# Reading the interface between a minibinder and MED31

The starting design was a 74-residue minibinder that laid two helices across a largely helical face of Mediator of RNA polymerase II transcription subunit 31 (MED31).

Target sequence: MASDPMSVNSSAREPPAPPGSGADEPKYGGYTRFELELEFVQALGNPLYLNHLASRKLLSNPAFIAYLDYLQYWSRPPYLKYITYPGPTLKNLELLQQEKFRQDIISPDLVERLRLEGMKAGIDWHRESFPSTA

Starting binder: MSPLEKLIAELQEEVADFAKEIAVAKRRRKAAADDGDEEEFKDAASTVRMLRNIKRIDTALTLFLMHILDEEQQ

Predicted starting complex, target first:
Amino acid sequence: MASDPMSVNSSAREPPAPPGSGADEPKYGGYTRFELELEFVQALGNPLYLNHLASRKLLSNPAFIAYLDYLQYWSRPPYLKYITYPGPTLKNLELLQQEKFRQDIISPDLVERLRLEGMKAGIDWHRESFPSTA
Amino acid sequence: MSPLEKLIAELQEEVADFAKEIAVAKRRRKAAADDGDEEEFKDAASTVRMLRNIKRIDTALTLFLMHILDEEQQ
Repeated sequence: MASDPMSVNSSAREPPAPPGSGADEPKYGGYTRFELELEFVQALGNPLYLNHLASRKLLSNPAFIAYLDYLQYWSRPPYLKYITYPGPTLKNLELLQQEKFRQDIISPDLVERLRLEGMKAGIDWHRESFPSTA
Repeated sequence: MSPLEKLIAELQEEVADFAKEIAVAKRRRKAAADDGDEEEFKDAASTVRMLRNIKRIDTALTLFLMHILDEEQQ
């Protein structure tokens, strides 16, 4: 029995197939669902993008929060291997499930701290805004 | 407005804003290239890539959410 965000997005309950099916996959704005969700998930590793979402109040929208929960499937094989920076990306994806983190990421202090942590790991989010293709 | 309708409207507004911002960033990139300003070129190029990705994601997400909204109204 589905009591979770099934009513919000029943077709998105199943992760999309990885590339290779090649057939008539539905496209949204010219992208398959796999392509769209990969780009979006990778953007979530960037604290500047998270701050952008917070400034537009997307992180307080229940439909969007349910969608973020659905995206947790990227933490598992085979989807995990497609993420360029899995450490920070999957960490942020998990933290976004916490209301406190969603509320805090509007803060310039937290954004700067996450930026600096990324730079210590060799990631310059300012210049790597969206590592879309590899 | 429902939460989903508000989300869709917010994304549509962002997409329109980003189209204008992308045009500005592309002109910055060209000017930096013409001037040989390597740091400004890299900064502007990064800005173009970021804005294009956000606009692309927001556009496609908007279309997907509109599809979901249509299903909910049945």

On the binder's first helix, Leu7 rested against target Ala63 and Phe64, Leu11 against target Leu58, and Phe18 against target His52. Binder Glu14 formed a hydrogen bond with target His52 and a salt bridge with target Arg56. On the second helix, Ile54, Ile57, Leu61 and Phe64 met the target's Tyr49, Phe40, Tyr67 and Tyr28, respectively, while binder Arg56 paired with target Glu39.

All structures and rankings here were computed, so they describe predicted interface quality that no experiment has checked. Each candidate carried one edit to the binder and was compared with the reference, meaning the best design up to that point.

## 1. Leu61Phe

Leu61Phe ranked about level with the starting design, which remained the reference. On the second helix, the leucine had leaned on target Tyr67. The larger ring also reached target Leu36 and Phe40, and binder Asp58 gained a hydrogen bond to target Tyr49. There was apparently room for an aromatic residue, but the added contacts brought no clear advantage.

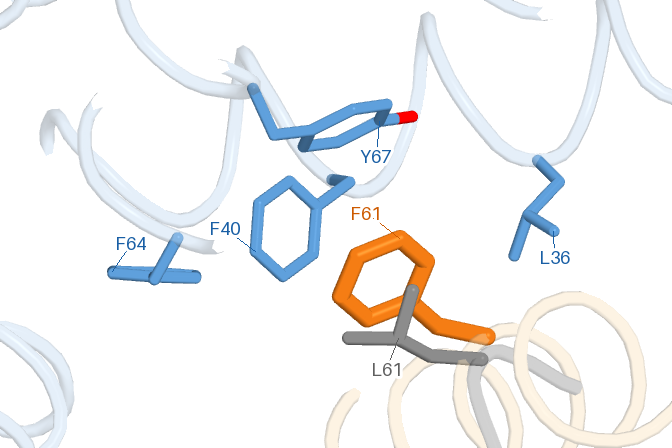
Leu61Phe, with the old side chain in gray, the new one in orange, and target Leu36, Phe40, Phe64 and Tyr67 in blue. Each close-up shows one of several predicted models, with close polar atoms joined by dashes; only those that persist from model to model count as bonds in the text.

## 2. Glu14Ile

With Glu14Ile, the candidate ranked far higher and became the reference. This first-helix position gave up its hydrogen bond to target His52 and its salt bridge to target Arg56, and the isoleucine instead nestled against both residues and target Leu58. Elsewhere, binder Glu10 met target Leu58, and binder Asp58 formed hydrogen bonds with target Tyr49 and His52.

Histidine rings and arginine stems offer surfaces for packing as well as polar groups. A branched hydrocarbon probably covered this patch without the cost of stripping water from a carboxylate.

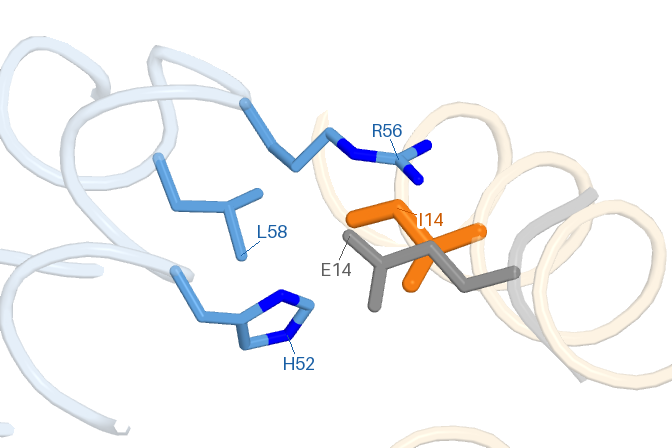
Glu14Ile beside target His52, Arg56 and Leu58.

## 3. Ser46Thr

Ser46Thr left the ranking essentially unchanged and was not kept. In the reference, this second-helix serine only grazed target His126 and Arg127, and threonine grazed just His126. The extra methyl group seemed to have little to work with at the edge of the interface.

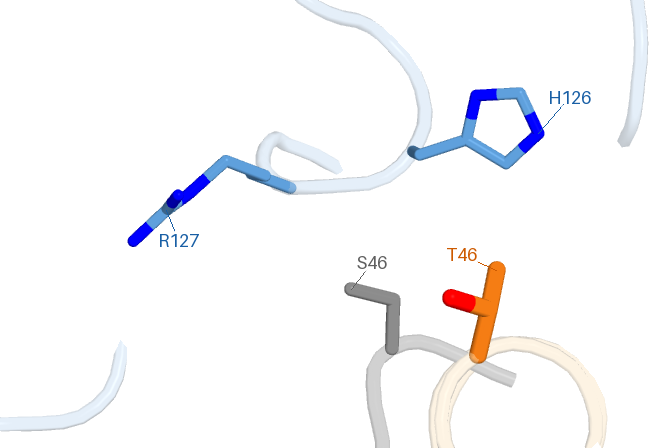
Ser46Thr near target His126 and Arg127.

## 4. Leu7Glu

The Leu7Glu candidate ranked far lower and was discarded. The first-helix leucine had covered target Ala63 and Phe64. With glutamate, the binder could not be placed reliably, so there were no new contacts to interpret. A plausible cause was the penalty for bringing a charge against a nonpolar patch.

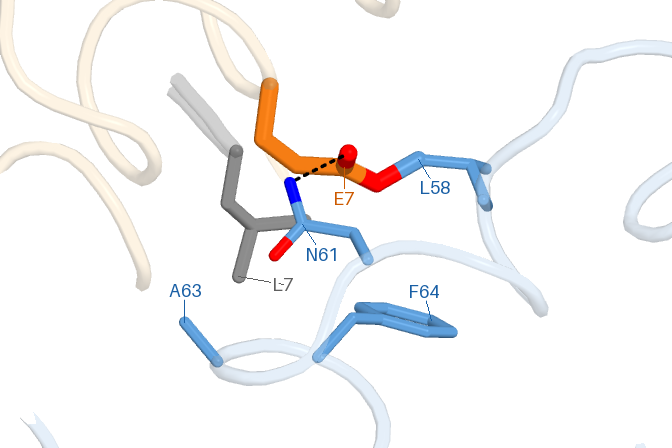
Leu7Glu with target Leu58, Asn61, Ala63 and Phe64.

## 5. Leu7Ser

Leu7Ser ranked lower, so leucine stayed. Serine exchanged the packing against target Ala63 and Phe64 for a hydrogen bond to target Asn61. Binder Leu11 and Leu61 picked up contacts with target Leu58 and Phe64, respectively, while binder Glu71 lost its hydrogen bond to target Ser11. The gains apparently could not replace the nonpolar cover that leucine had supplied.

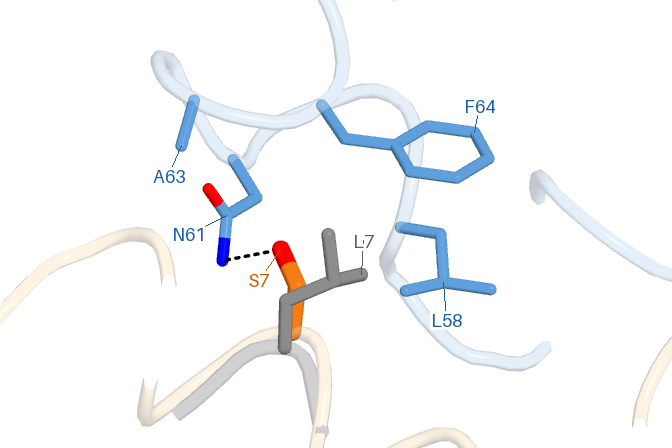
Leu7Ser among target Leu58, Asn61, Ala63 and Phe64.

## 6. Ser46Asn

Ser46Asn ranked on a par with the reference and was set aside. Where serine had skimmed target His126 and Arg127, asparagine skimmed only Arg127. Contacts between binder Ile54 and target His52, and between binder Glu71 and target Ser11, disappeared without evident cost. Together with the threonine result, this suggested little preference among small polar residues here.

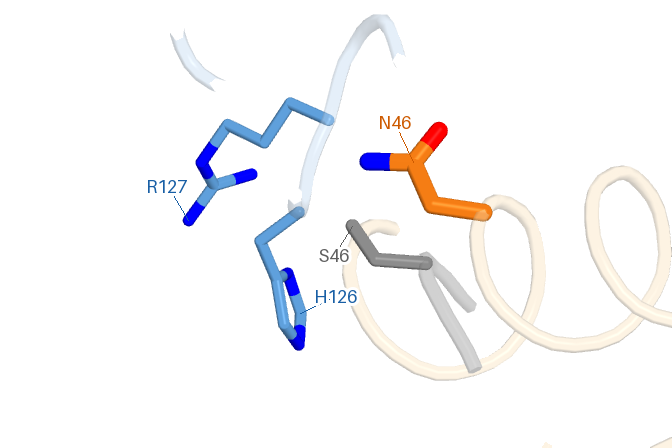
Ser46Asn alongside target His126 and Arg127.

## 7. Glu72His

The ranking held steady with Glu72His, and the reference kept its glutamate. Near the end of the second helix, that residue had only brushed the target's Met6 to Asn9 stretch. Histidine settled against target Val8, while binder Glu71 lost its bond to target Ser11. These contacts near the target's amino terminus may have been too minor to matter.

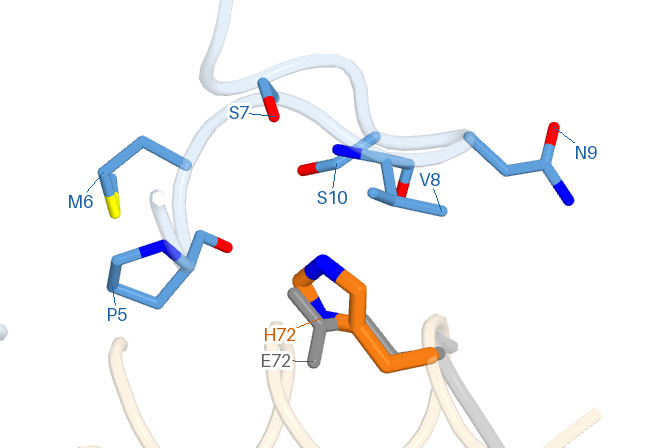
Glu72His with the target segment from Pro5 to Ser10.

## 8. Lys6Gln

Lys6Gln made no real difference to the rank and was not carried forward. Both side chains made only glancing contact with target Asn61 from the first helix. Exchanging one long polar residue for another probably changed little that the target could sense.

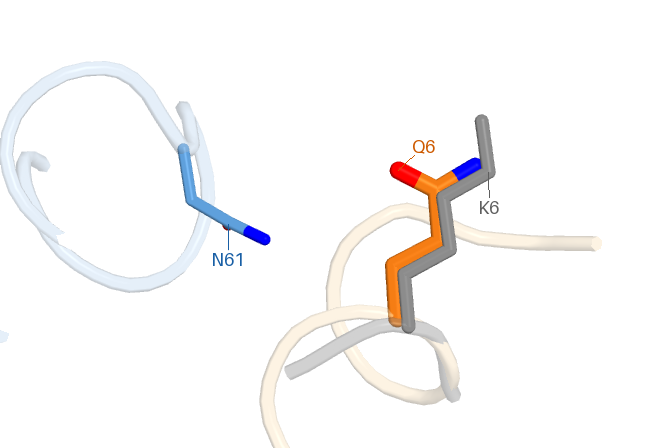
Lys6Gln next to target Asn61.

## 9. Phe18Leu

Phe18Leu ranked higher and joined Glu14Ile in the reference. Like phenylalanine, leucine lay against target His52 from the first helix, so the contact changes were elsewhere. Binder Glu10 traded packing with target Leu58 for a hydrogen bond to target Asn61, binder Leu11 met target Leu58, and binder Ile57 reached target Tyr49. Hydrogen bonds from the binder's Pro3 backbone to target Asn61 and from binder Glu71 to target Ser11 were lost. The smaller side chain may have let the helices seat more comfortably.

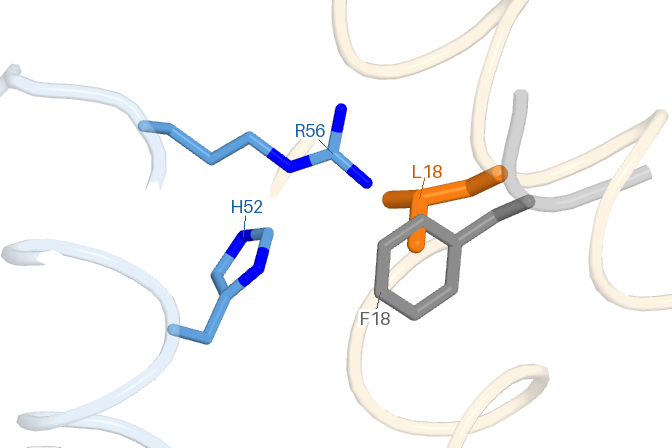
Phe18Leu beside target His52 and Arg56.

## 10. Asp58Asn

The candidate carrying Asp58Asn ranked lower and was dropped. From the second helix, aspartate had hydrogen-bonded to target Tyr49 and His52, whereas asparagine held only Tyr49. The binder also shifted: its Ile54 left target His52, its Ile57 left target Tyr49, and its Arg56 lost the salt bridge to target Glu39. New contacts from binder Asp17 to target Arg56 and from binder Met50 to target Phe130 did not compensate. Since the two side chains are similar in size, the carboxylate itself probably helped hold the helix in place.

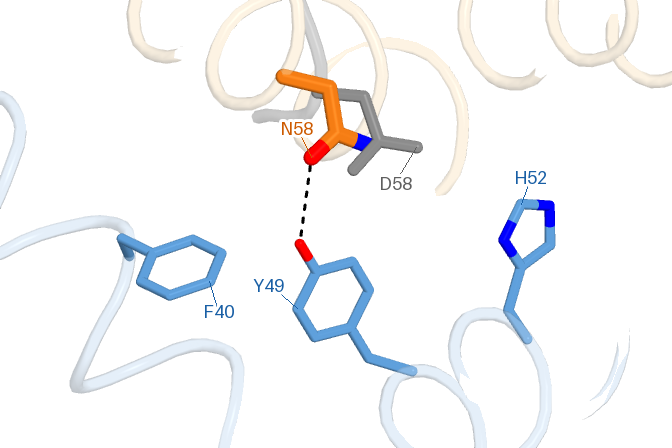
Asp58Asn with target Phe40, Tyr49 and His52.

## 11. Glu21Asn

Glu21Asn ranked about the same, leaving the reference as it was. The first-helix glutamate had formed a salt bridge with target Arg56, while asparagine found no lasting partner. Binder Leu18 also lost touch with target His52, and target Asn61 bonded to the binder's Pro3 backbone in place of Glu10. The bridge appeared dispensable, as ion pairs often are when water competes for both charges.

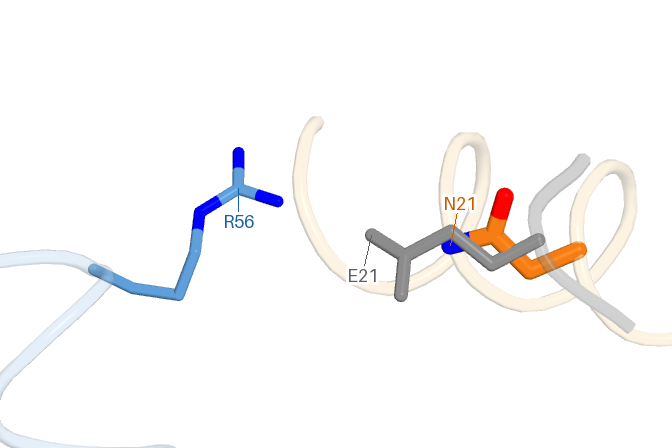
Glu21Asn near target Arg56.

## 12. Asp58Pro

Asp58Pro ranked far lower, and aspartate was retained. The hydrogen bonds to target Tyr49 and His52 gave way to a faint contact with Tyr49. Along the same helix, binder Ile57, Leu61 and Phe64 lost their packing with target Tyr49, Phe40 and Tyr67, respectively. Proline lacks the backbone amide hydrogen that a helix relies on, so it probably added distortion to the loss of the carboxylate.

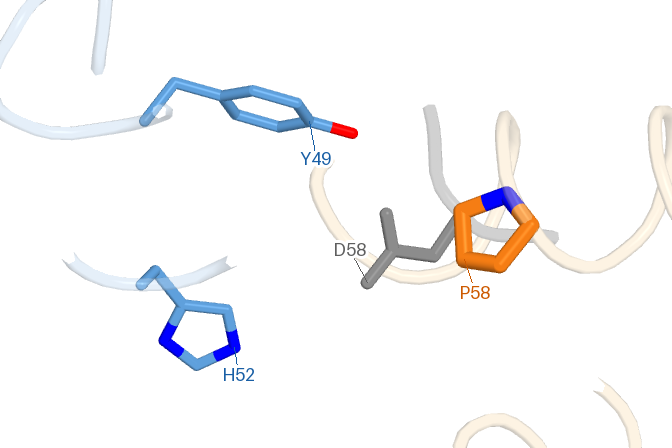
Asp58Pro beside target Tyr49 and His52.

## 13. Leu11Trp

With Leu11Trp, the design ranked lower, and the edit was not kept. Leucine had contacted target Leu58 from the first helix, and tryptophan extended this to target Leu53 and Phe64. The contacts alone did not explain the drop, though the bulky indole may have crowded the site.

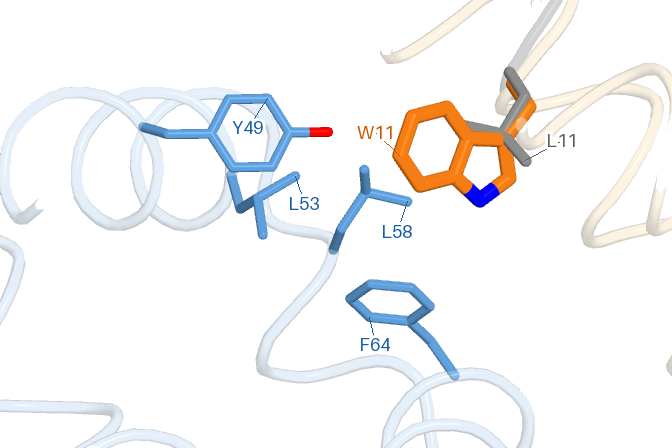
Leu11Trp among target Tyr49, Leu53, Leu58 and Phe64.

## 14. Asn53Leu

Asn53Leu roughly tied with the reference and was left out. The second-helix asparagine had rested on target Phe130, whereas leucine made only marginal contact with target Asn46, Trp125 and Arg127. Added hydrophobicity seemed to offer little without a surface to settle against.

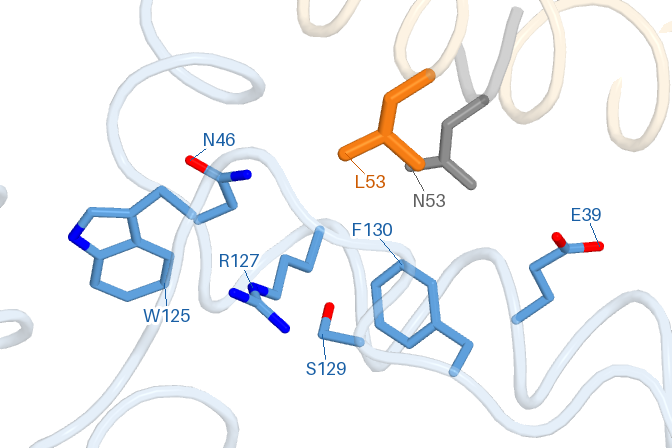
Asn53Leu with target Glu39, Asn46, Trp125, Arg127, Ser129 and Phe130.

## 15. Ile14Gln

Ile14Gln sent the design far lower in the ranking, so isoleucine remained. Both residues lay against target Arg56 and Leu58, although binder Glu10 lost its hydrogen bond to target Asn61. That modest change hardly accounted for so large a fall. Since glutamate and glutamine both fared much worse than isoleucine, the likelier problem was a polar group in a site suited to hydrocarbon.

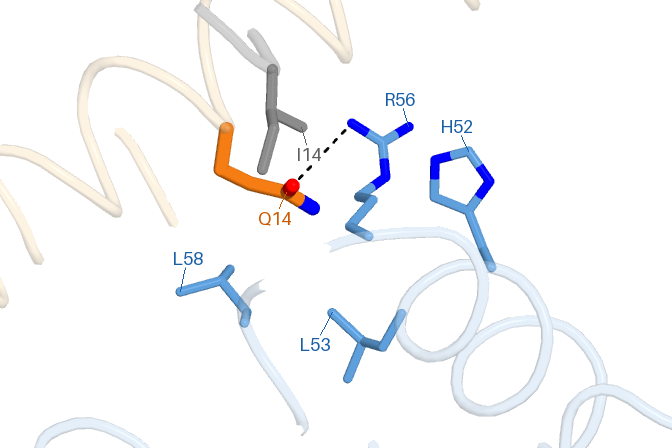
Ile14Gln among target His52, Leu53, Arg56 and Leu58.

## 16. Leu7Asn

Leu7Asn ranked lower and was not adopted. Like serine, asparagine hydrogen-bonded to target Asn61 and gave up the contact with target Ala63 and Phe64. Binder Leu63 also came away from target Tyr28. Every polar replacement tried at binder position 7 fell below leucine, which pointed to a need for nonpolar packing.

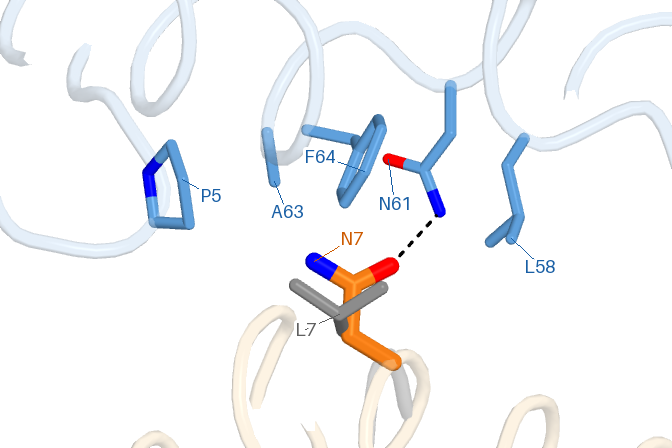
Leu7Asn with target Pro5, Leu58, Asn61, Ala63 and Phe64.

## 17. Phe64Ala

The Phe64Ala candidate ranked far higher and became the reference, retaining Glu14Ile and Phe18Leu. On the second helix, phenylalanine had pressed against target Tyr28, Arg33, Leu36 and Tyr67, whereas alanine scarcely reached target Arg33, Leu36, Glu37 and Tyr67. Farther along, however, binder Ile68 now lay against target Arg33 and Tyr67, and binder Glu72 formed a salt bridge with target Arg13.

Despite its contacts, the ring may have acted as a wedge that held the end of the helix away. Alanine, which is small and favors helices, plausibly let that segment settle onto the target.

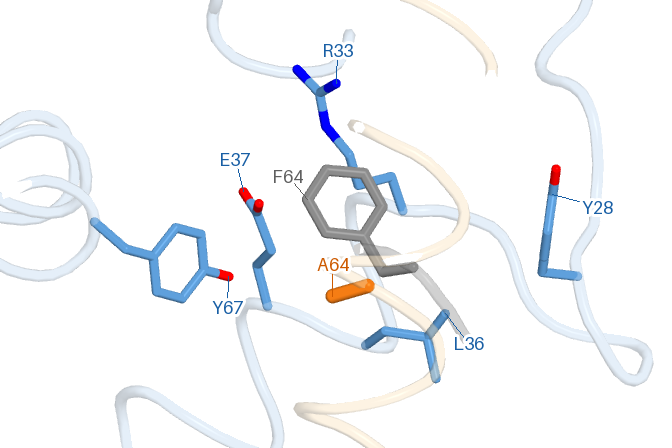
Phe64Ala with target Tyr28, Arg33, Leu36, Glu37 and Tyr67.

## 18. Leu65Tyr

Leu65Tyr ranked lower, and the reference stood. Tyrosine kept the second-helix leucine's contact with target Tyr67 and added target Phe64, while binder Ile57 reached target Phe130. On the first helix, though, binder Leu7 lost target Ala63 and binder Glu10 lost its bond to target Asn61. The larger ring may have made its local gain at the neighboring helix's expense.

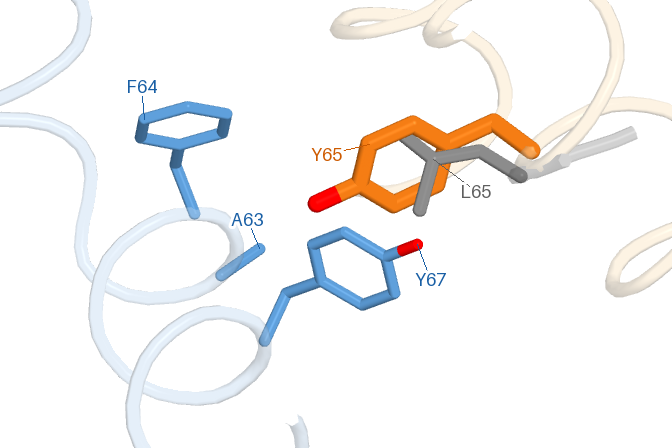
Leu65Tyr beside target Ala63, Phe64 and Tyr67.

## The final design

The best design was candidate 17, which combined Glu14Ile, Phe18Leu and Phe64Ala. It ranked far higher than the start, and its interface was predicted with confidence.

Final binder: MSPLEKLIAELQEIVADLAKEIAVAKRRRKAAADDGDEEEFKDAASTVRMLRNIKRIDTALTLALMHILDEEQQ

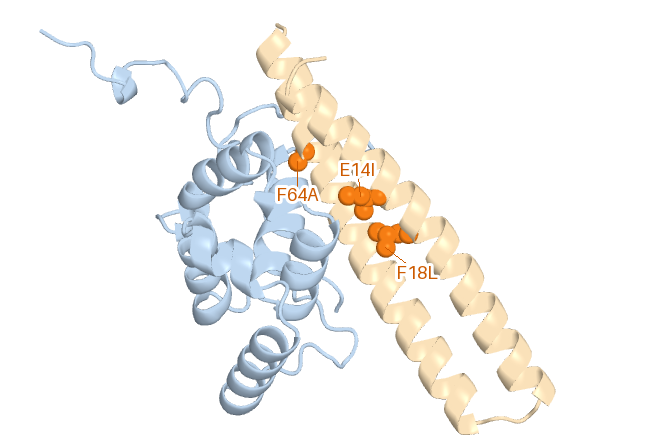
The whole final complex, with the target in pale blue, the binder in pale orange, and the side chains changed by Glu14Ile, Phe18Leu and Phe64Ala as orange spheres.

## What MED31 wants from a binder

On the first helix, the predictions favored a stripe of medium-sized aliphatic side chains: binder Leu7 against target Ala63 and Phe64, Leu11 against target Leu58, Ile14 against target Arg56 and Leu58, and Leu18 against target His52.

On the second helix, they favored aspartate at position 58, bonded to target Tyr49 and His52. Around it, binder Ile54, Ile57, Leu61 and Leu65 covered an aromatic surface that included target Phe40, Tyr49 and Tyr67, although those isoleucines were never varied. Alanine was preferred at binder position 64, with Ile68 then reaching target Arg33 and Tyr67 and Glu72 pairing with target Arg13. Binder positions 6, 21, 46, 53 and 61 tolerated the edits tried, as did position 72 before its salt bridge formed.

The predictions argued against polar residues at binder positions 7 and 14, asparagine or proline at 58, and the aromatic rings tried at 11, 18, 64 and 65. Overall, they favored side chains that seemed to let both helices sit well together, even when a larger residue touched more of the target.